Client: A proline in one of the target's loops sits against my nanobody. The target is a BD-FAE-like domain-containing protein from Actinomycetes.

Target sequence: MSAHVFAEPAGSGPLRLDLHLPTAHDPLGSLPPLVVFVHGGGWRAGDRGTFVPTMHGEPSPFARIAAAGMAVASVDYRLSGDAVFPAQVDDVRAALAWLRAHAGDLGVDGSRVVLWGESAGATLAALVALEPDSGVSGLVDWYGPADLEALAAALGQSADPATREAGWLGHPISADPARARAASPRHQVRPGAPPTLIAHGLADEAVPHSQSELFAATLTGVGAPVELTLVPAAGHLWQGDVDRDSLLEAAIAFCVRVLR

Starting nanobody: QLQLVESGGGLVQPGGSLRLSCEASGSNFSKLGLAWYRQAPGKQRELVAWINIVNVAGYADSVKGRFTISRDNAKNTVYLQMNSLRPEDTAIYYCAAIDFGGEPVETHWGKGTPVTVSS

Predicted structure:
Amino acid sequence: MSAHVFAEPAGSGPLRLDLHLPTAHDPLGSLPPLVVFVHGGGWRAGDRGTFVPTMHGEPSPFARIAAAGMAVASVDYRLSGDAVFPAQVDDVRAALAWLRAHAGDLGVDGSRVVLWGESAGATLAALVALEPDSGVSGLVDWYGPADLEALAAALGQSADPATREAGWLGHPISADPARARAASPRHQVRPGAPPTLIAHGLADEAVPHSQSELFAATLTGVGAPVELTLVPAAGHLWQGDVDRDSLLEAAIAFCVRVLR
Amino acid sequence: QLQLVESGGGLVQPGGSLRLSCEASGSNFSKLGLAWYRQAPGKQRELVAWINIVNVAGYADSVKGRFTISRDNAKNTVYLQMNSLRPEDTAIYYCAAIDFGGEPVETHWGKGTPVTVSS
Repeated sequence: MSAHVFAEPAGSGPLRLDLHLPTAHDPLGSLPPLVVFVHGGGWRAGDRGTFVPTMHGEPSPFARIAAAGMAVASVDYRLSGDAVFPAQVDDVRAALAWLRAHAGDLGVDGSRVVLWGESAGATLAALVALEPDSGVSGLVDWYGPADLEALAAALGQSADPATREAGWLGHPISADPARARAASPRHQVRPGAPPTLIAHGLADEAVPHSQSELFAATLTGVGAPVELTLVPAAGHLWQGDVDRDSLLEAAIAFCVRVLR
Repeated sequence: QLQLVESGGGLVQPGGSLRLSCEASGSNFSKLGLAWYRQAPGKQRELVAWINIVNVAGYADSVKGRFTISRDNAKNTVYLQMNSLRPEDTAIYYCAAIDFGGEPVETHWGKGTPVTVSS
């Protein structure tokens, strides 16, 4: 594991990523492909050091992904107490651009990339992956908000300035629907969207699983490859009686398939 | 602990002006969302104005064009300039500070300052 500064936005200090290189024989080629992991925390909390708060253990999830023959970059981004949308999207984009620009020196194949996000990080990963020129090979979306207007409506929060989404956008959802749509991955879906794996718990009360169903339906509607897994009894962050190892291995297998 | 103290309320004639102030103590003020709410007798508390950490502000339709919210991070203070006041603006006005770093998001309330608009 090595740490790198990838950006220095004005007023917020340096942004870092941790790079985990493969430790096993790499059957995917001479240089490993890249997974970029984007942490959750409601855009207001979290950092590059944590995968999913409920997924502790040895070997770490980062080490397990790396053992499958992929480099893993876990990235920081500015939190909503320091900056509002689109700062966090800009920071994930900057991390990807930095990794690609330094890929040769880092010993990674920057042309084969999966973005993998959880919760708020899945929103950010999806927004970057859906940009027309992103060039990503795939997206892993774990329980991410996809349609902020639908989310706020489902929770009765459209005009509430005191929500995590309002903190991220800098306004209640209803105060600027165009900005809310710009921050919603569902509304960025296009023909040619990358293959996407979506997983969501049916017991998730922080982000209703209808968010992932809506995103999957929209991807299907444009002919983009999508796999949707709804996990019974799983809460947000895979809380509850959940086979987290199986979810991690399914996501790793997806990454190996799309990064061939 | 974050504490909020409002001031500047009072009795004013229709068409008059008032400037409400809310001084915060304790927390890192520059990272807080700030808002003014009001509650008229017999009505629910309603959002009047909000201002975010980058000084973008929004207003309820009923006050748009007449009220201005602003923040002074050096003084840990949020203001509400209320112009062209109407009897319908009569209410207790509450300052709110929104801490997005909390789990869950936490709103802190002042005790309120009364505003009466009557001829």

How do they meet?

Consultant: All structures and binding outcomes here are computed, with none measured. Numbering runs sequentially along each chain, without an antibody scheme. That proline is Pro161, and the binder's Leu47 and Ile98 rest against it. In CDR1, Lys31 forms a salt bridge with target Asp82. CDR2 covers the target loops around Val84 and His171, while the CDR3 backbone hydrogen-bonds to target Arg44. Each variant is compared with the template, meaning the best design so far.

Client: What does N52Q/G102W do, in CDR2 and CDR3?

Consultant: Predicted binding is much weaker. In the template, Asn52 hydrogen-bonds to the backbone of target Gly170, and the Gly102 backbone bonds to target Arg44. The variant has no reliable placement. A longer amide or a bulky indole could disturb those bonds, but their effects can't be separated.

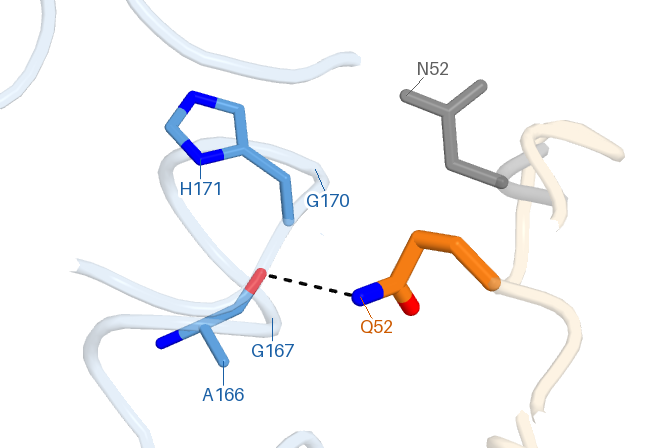
N52Q near target Gly170 and His171, with the old side chain gray, the new one orange and target residues blue. Only one of the repeated predictions is pictured each time, with dashes for its possible hydrogen bonds; the discussion ignores those that don't recur across predictions.

Client: What about T107S in CDR3?

Consultant: It is expected to reduce affinity sharply, so the template stays. Thr107 only grazes target Ala162, and the variant's position is uncertain. So faint a contact doesn't explain the loss, though threonine's branched side chain might help hold CDR3 in shape.

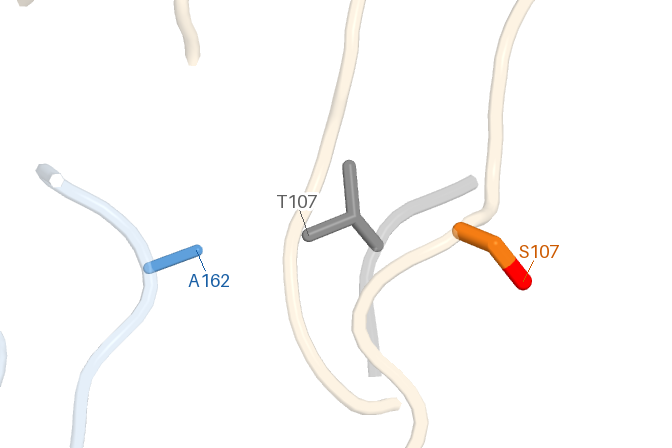
T107S beside target Ala162, with the variant laid onto the template's pose.

Client: And F100H, also in CDR3?

Consultant: Predicted binding is much stronger, and this becomes the template. Phe100 lies against target Ala162 and Gly167, with a backbone hydrogen bond to Arg44. Of these contacts, His100 keeps Gly167, and it adds a hydrogen bond to the backbone of target Pro161. Elsewhere, binder Lys31 loses contact with target Gly81. A ring with polar nitrogens probably suits this spot because it can both pack and bond to exposed backbone.

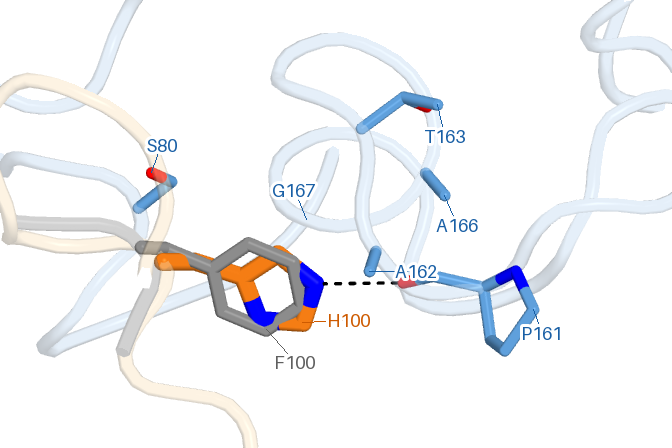
F100H among target Pro161, Ala162, Thr163 and Gly167.

Client: How does H100N fare at the same position?

Consultant: A large reduction in affinity is expected, so histidine stays. His100 bonds to target Pro161 and lies against Gly167, whereas the variant has no dependable bound arrangement. Polarity alone seems insufficient, since asparagine can hydrogen-bond too but lacks the ring's reach and surface.

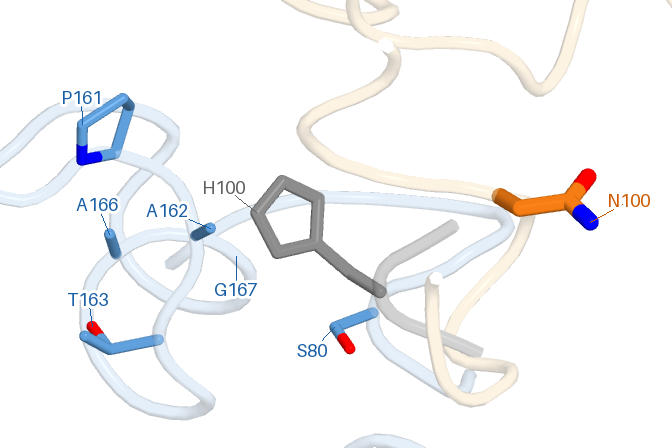
H100N overlaid on the template's pose, near target Pro161, Thr163 and Gly167.

Client: What comes of V56W/E106T, in CDR2 and CDR3?

Consultant: The pair is expected to enhance affinity, and both replacements enter the template. Val56 makes no lasting contact, but Trp56 reaches target Val84 and the helix residue Arg179. A broad indole can cover both a small hydrophobic side chain and the flank of an arginine. Binder position 106 has no steady partner before or after. That makes tryptophan the likelier contributor, although no variant isolates it.

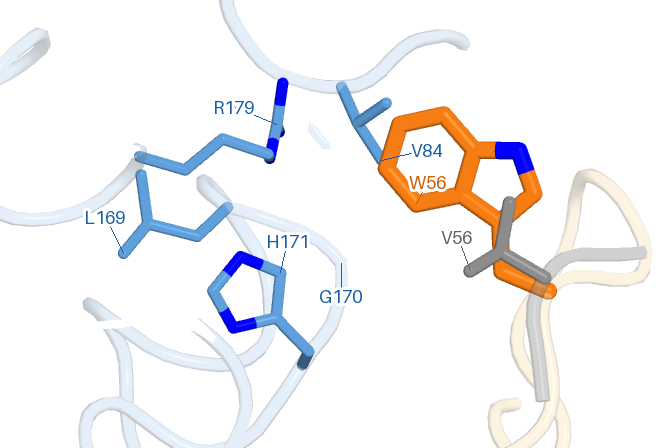
V56W with target Val84, Leu169 and Arg179.

Client: What happens with G33F in CDR1?

Consultant: Predicted binding is stronger, and Phe33 is carried forward. Glycine has no consistent contact here, while the phenyl ring settles against target Pro161. Aromatic faces pair well with proline rings, and this one plausibly fills space that glycine leaves empty.

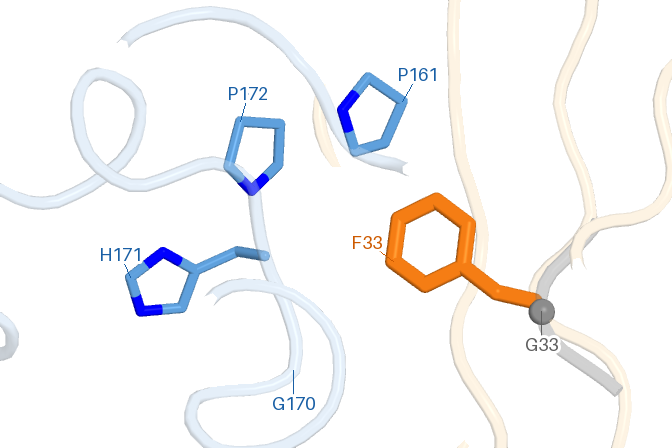
G33F near target Pro161, Gly170, His171 and Pro172.

Client: How about W50S/H100Y, in CDR2 and CDR3?

Consultant: This variant is expected to reduce affinity greatly and is set aside. The template's Trp50 covers target His171 and Pro172, and its His100 now bonds to the backbone of target Pro161, Thr163 and Gly167. The variant can't be placed with confidence. Serine removes a large packing surface, and tyrosine may be too long for histidine's bonding pattern. Either or both could be responsible.

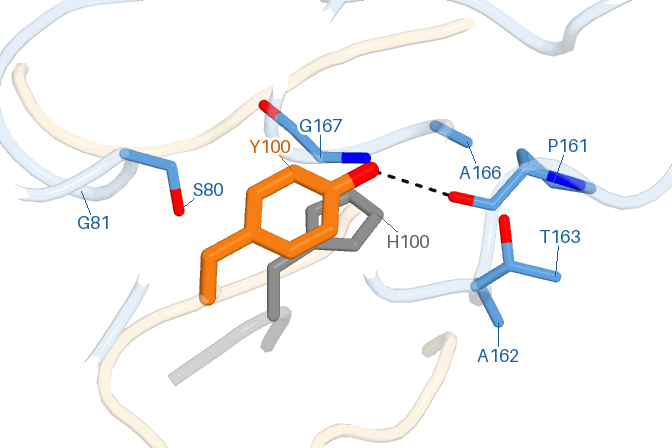
H100Y among target Pro161, Thr163 and Gly167.

Client: And G101Y/T107S, both in CDR3?

Consultant: Predicted binding is far weaker, leaving the template unchanged. Gly101 only brushes target Arg44, as Thr107 does target Ala162, and the variant's contacts are uncertain. T107S is already damaging alone in the starting design, so this says little about tyrosine at 101.

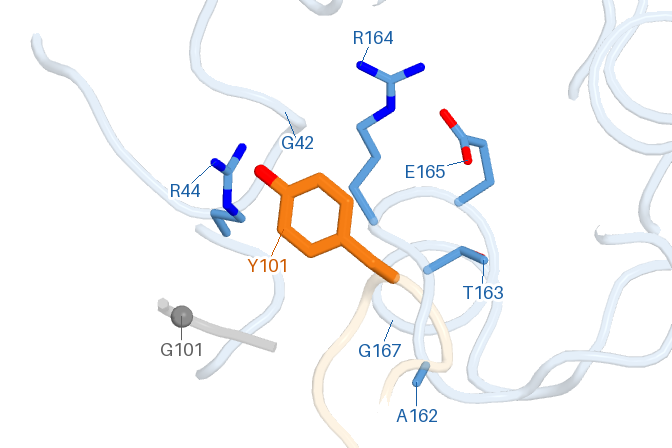
G101Y superimposed on the template's pose, near target Arg44, Ala162 and Arg164.

Client: What does N52Q/E103Q give, in CDR2 and CDR3?

Consultant: It gives much weaker predicted binding, and neither replacement is kept. Asn52 bonds to the backbone of target Gly170, and Glu103 forms a salt bridge with target Arg44. No trustworthy complex emerges for the variant. Both variants containing N52Q fare badly, which suggests that the amide's length matters, but each carries a second replacement.

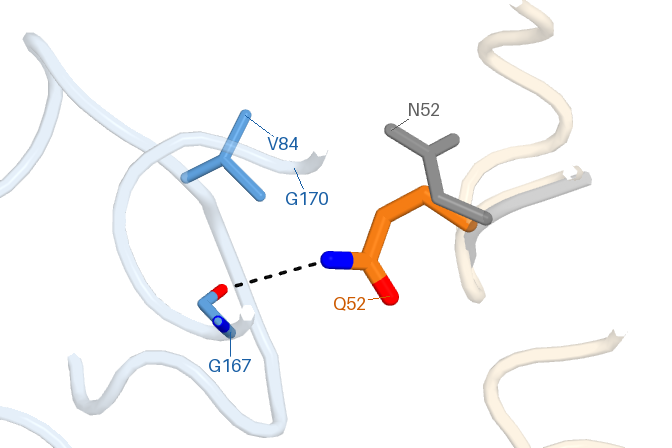
N52Q with target Val84, Gly167 and Gly170.

Client: What is the effect of K31L in CDR1?

Consultant: Leucine is expected to reduce affinity substantially, so lysine stays. Lys31 pairs its positive charge with target Asp82, while Leu31 merely skims target Gly81 and Asp82. The lost salt bridge is the likely cause, as a hydrocarbon side chain offers a carboxylate no partner.

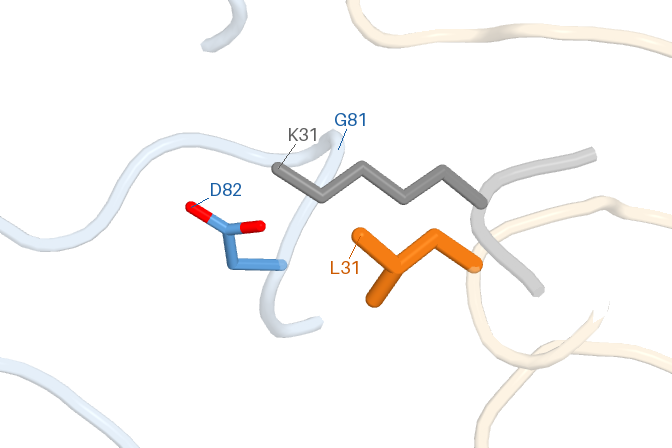
K31L beside target Gly81 and Asp82.

Client: And F33E, in the same loop?

Consultant: With glutamate, predicted binding is much weaker, and the template holds. Phe33 rests on target Pro161, but this variant finds no convincing position. Burying a negative charge against a nonpolar ring would probably be costly.

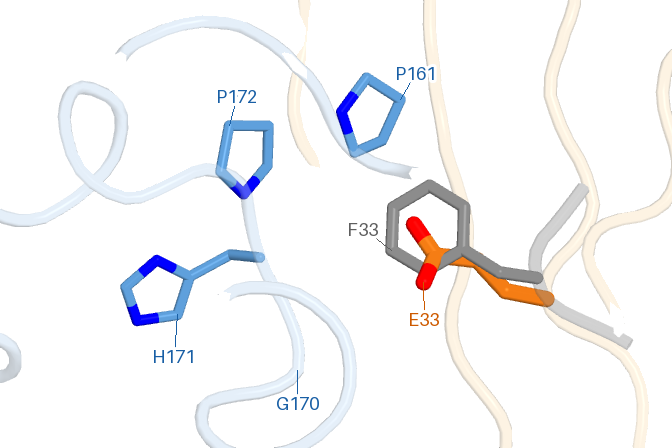
F33E near target Pro161, His171 and Pro172.

Client: What about F33S?

Consultant: It too is expected to reduce affinity greatly, so Phe33 remains. Ser33 loses the contact with target Pro161 and gains no stable substitute. Because serine is uncharged, the missing ring appears costly in itself.

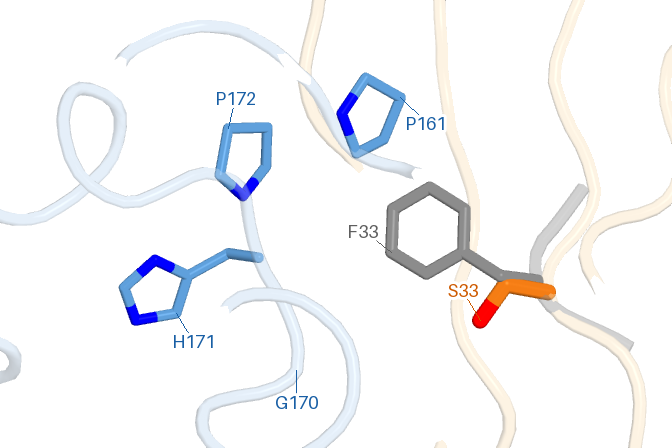
F33S near target Pro161, Gly170 and Pro172.

Client: How does E103V in CDR3 compare?

Consultant: Predicted binding is essentially unchanged, and the template keeps glutamate. Its salt bridge to target Arg44 gives way to a glancing touch from Val103. That bridge seems dispensable, perhaps because water competes for both charges. This also points toward N52Q as the problem in N52Q/E103Q, though valine and glutamine needn't behave alike.

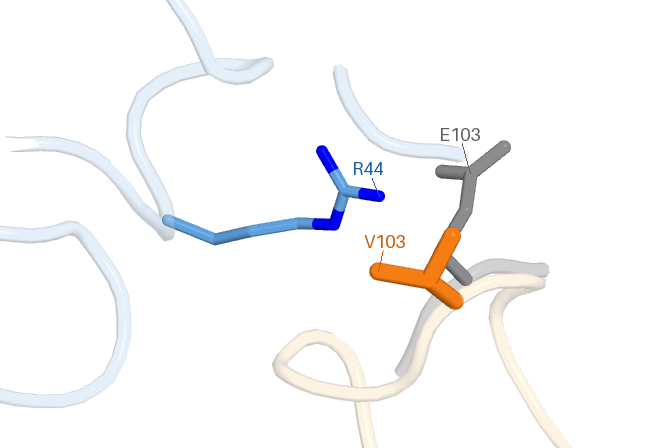
E103V beside target Arg44.

Client: What happens with F33R/G102A, in CDR1 and CDR3?

Consultant: Predicted binding is far weaker, and the pair is dropped. Arg33 trades phenylalanine's contact with target Pro161 for hydrogen bonds to the backbone of target Ser80 and Gly167, also leaning on the latter. Ala102 retains glycine's backbone bond to target Arg44. Meanwhile, binder His100 loses its bond to target Pro161, and binder Val105 shifts from target Ala162 to Arg44. The new bonds apparently fail to repay the losses around the proline, although alanine may share the blame.

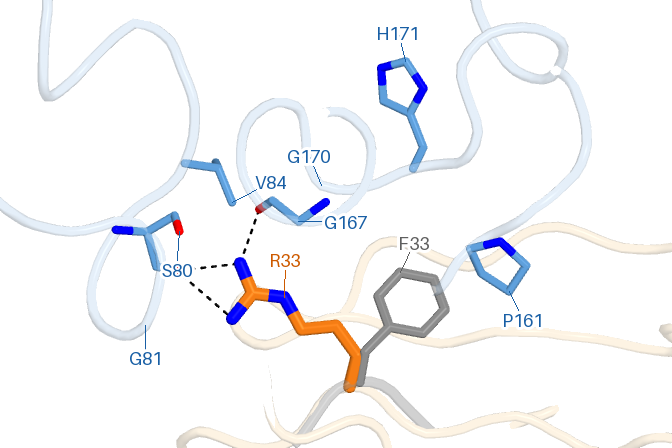
F33R among target Ser80, Pro161 and Gly167.

Client: Which design is best overall?

Consultant: The one carrying G33F/V56W/F100H/E106T. Its predicted binding is much stronger than the starting nanobody's, and its interface is modelled with confidence.

Final sequence: QLQLVESGGGLVQPGGSLRLSCEASGSNFSKLFLAWYRQAPGKQRELVAWINIVNWAGYADSVKGRFTISRDNAKNTVYLQMNSLRPEDTAIYYCAAIDHGGEPVTTHWGKGTPVTVSS

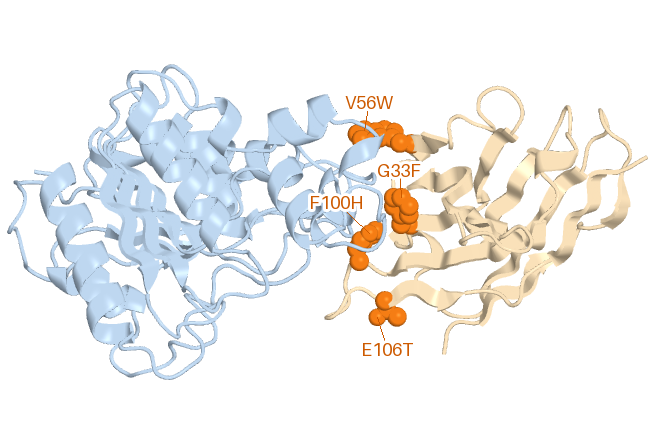
The whole final complex, with the target pale blue, the binder pale orange and side chains that differ from the start as orange spheres.

Client: So what does this target want from a binder?

Consultant: The predictions favor nonpolar packing around target Pro161, with phenylalanine at binder position 33 joining Leu47 and Ile98. They favor histidine at 100 for bonding to the target backbone, and lysine at 31 opposite target Asp82. In CDR2, they support Trp50 on target His171 and Pro172, Asn52 at target Gly170, and Trp56 across target Val84 and Arg179, though that evidence comes from paired replacements.

Binder position 103 tolerates valine, whereas Thr107 is worth keeping despite its scant contact. The predictions argue against small polar or charged side chains at 33, asparagine at 100 and leucine at 31, and more tentatively against lengthening the amide at 52.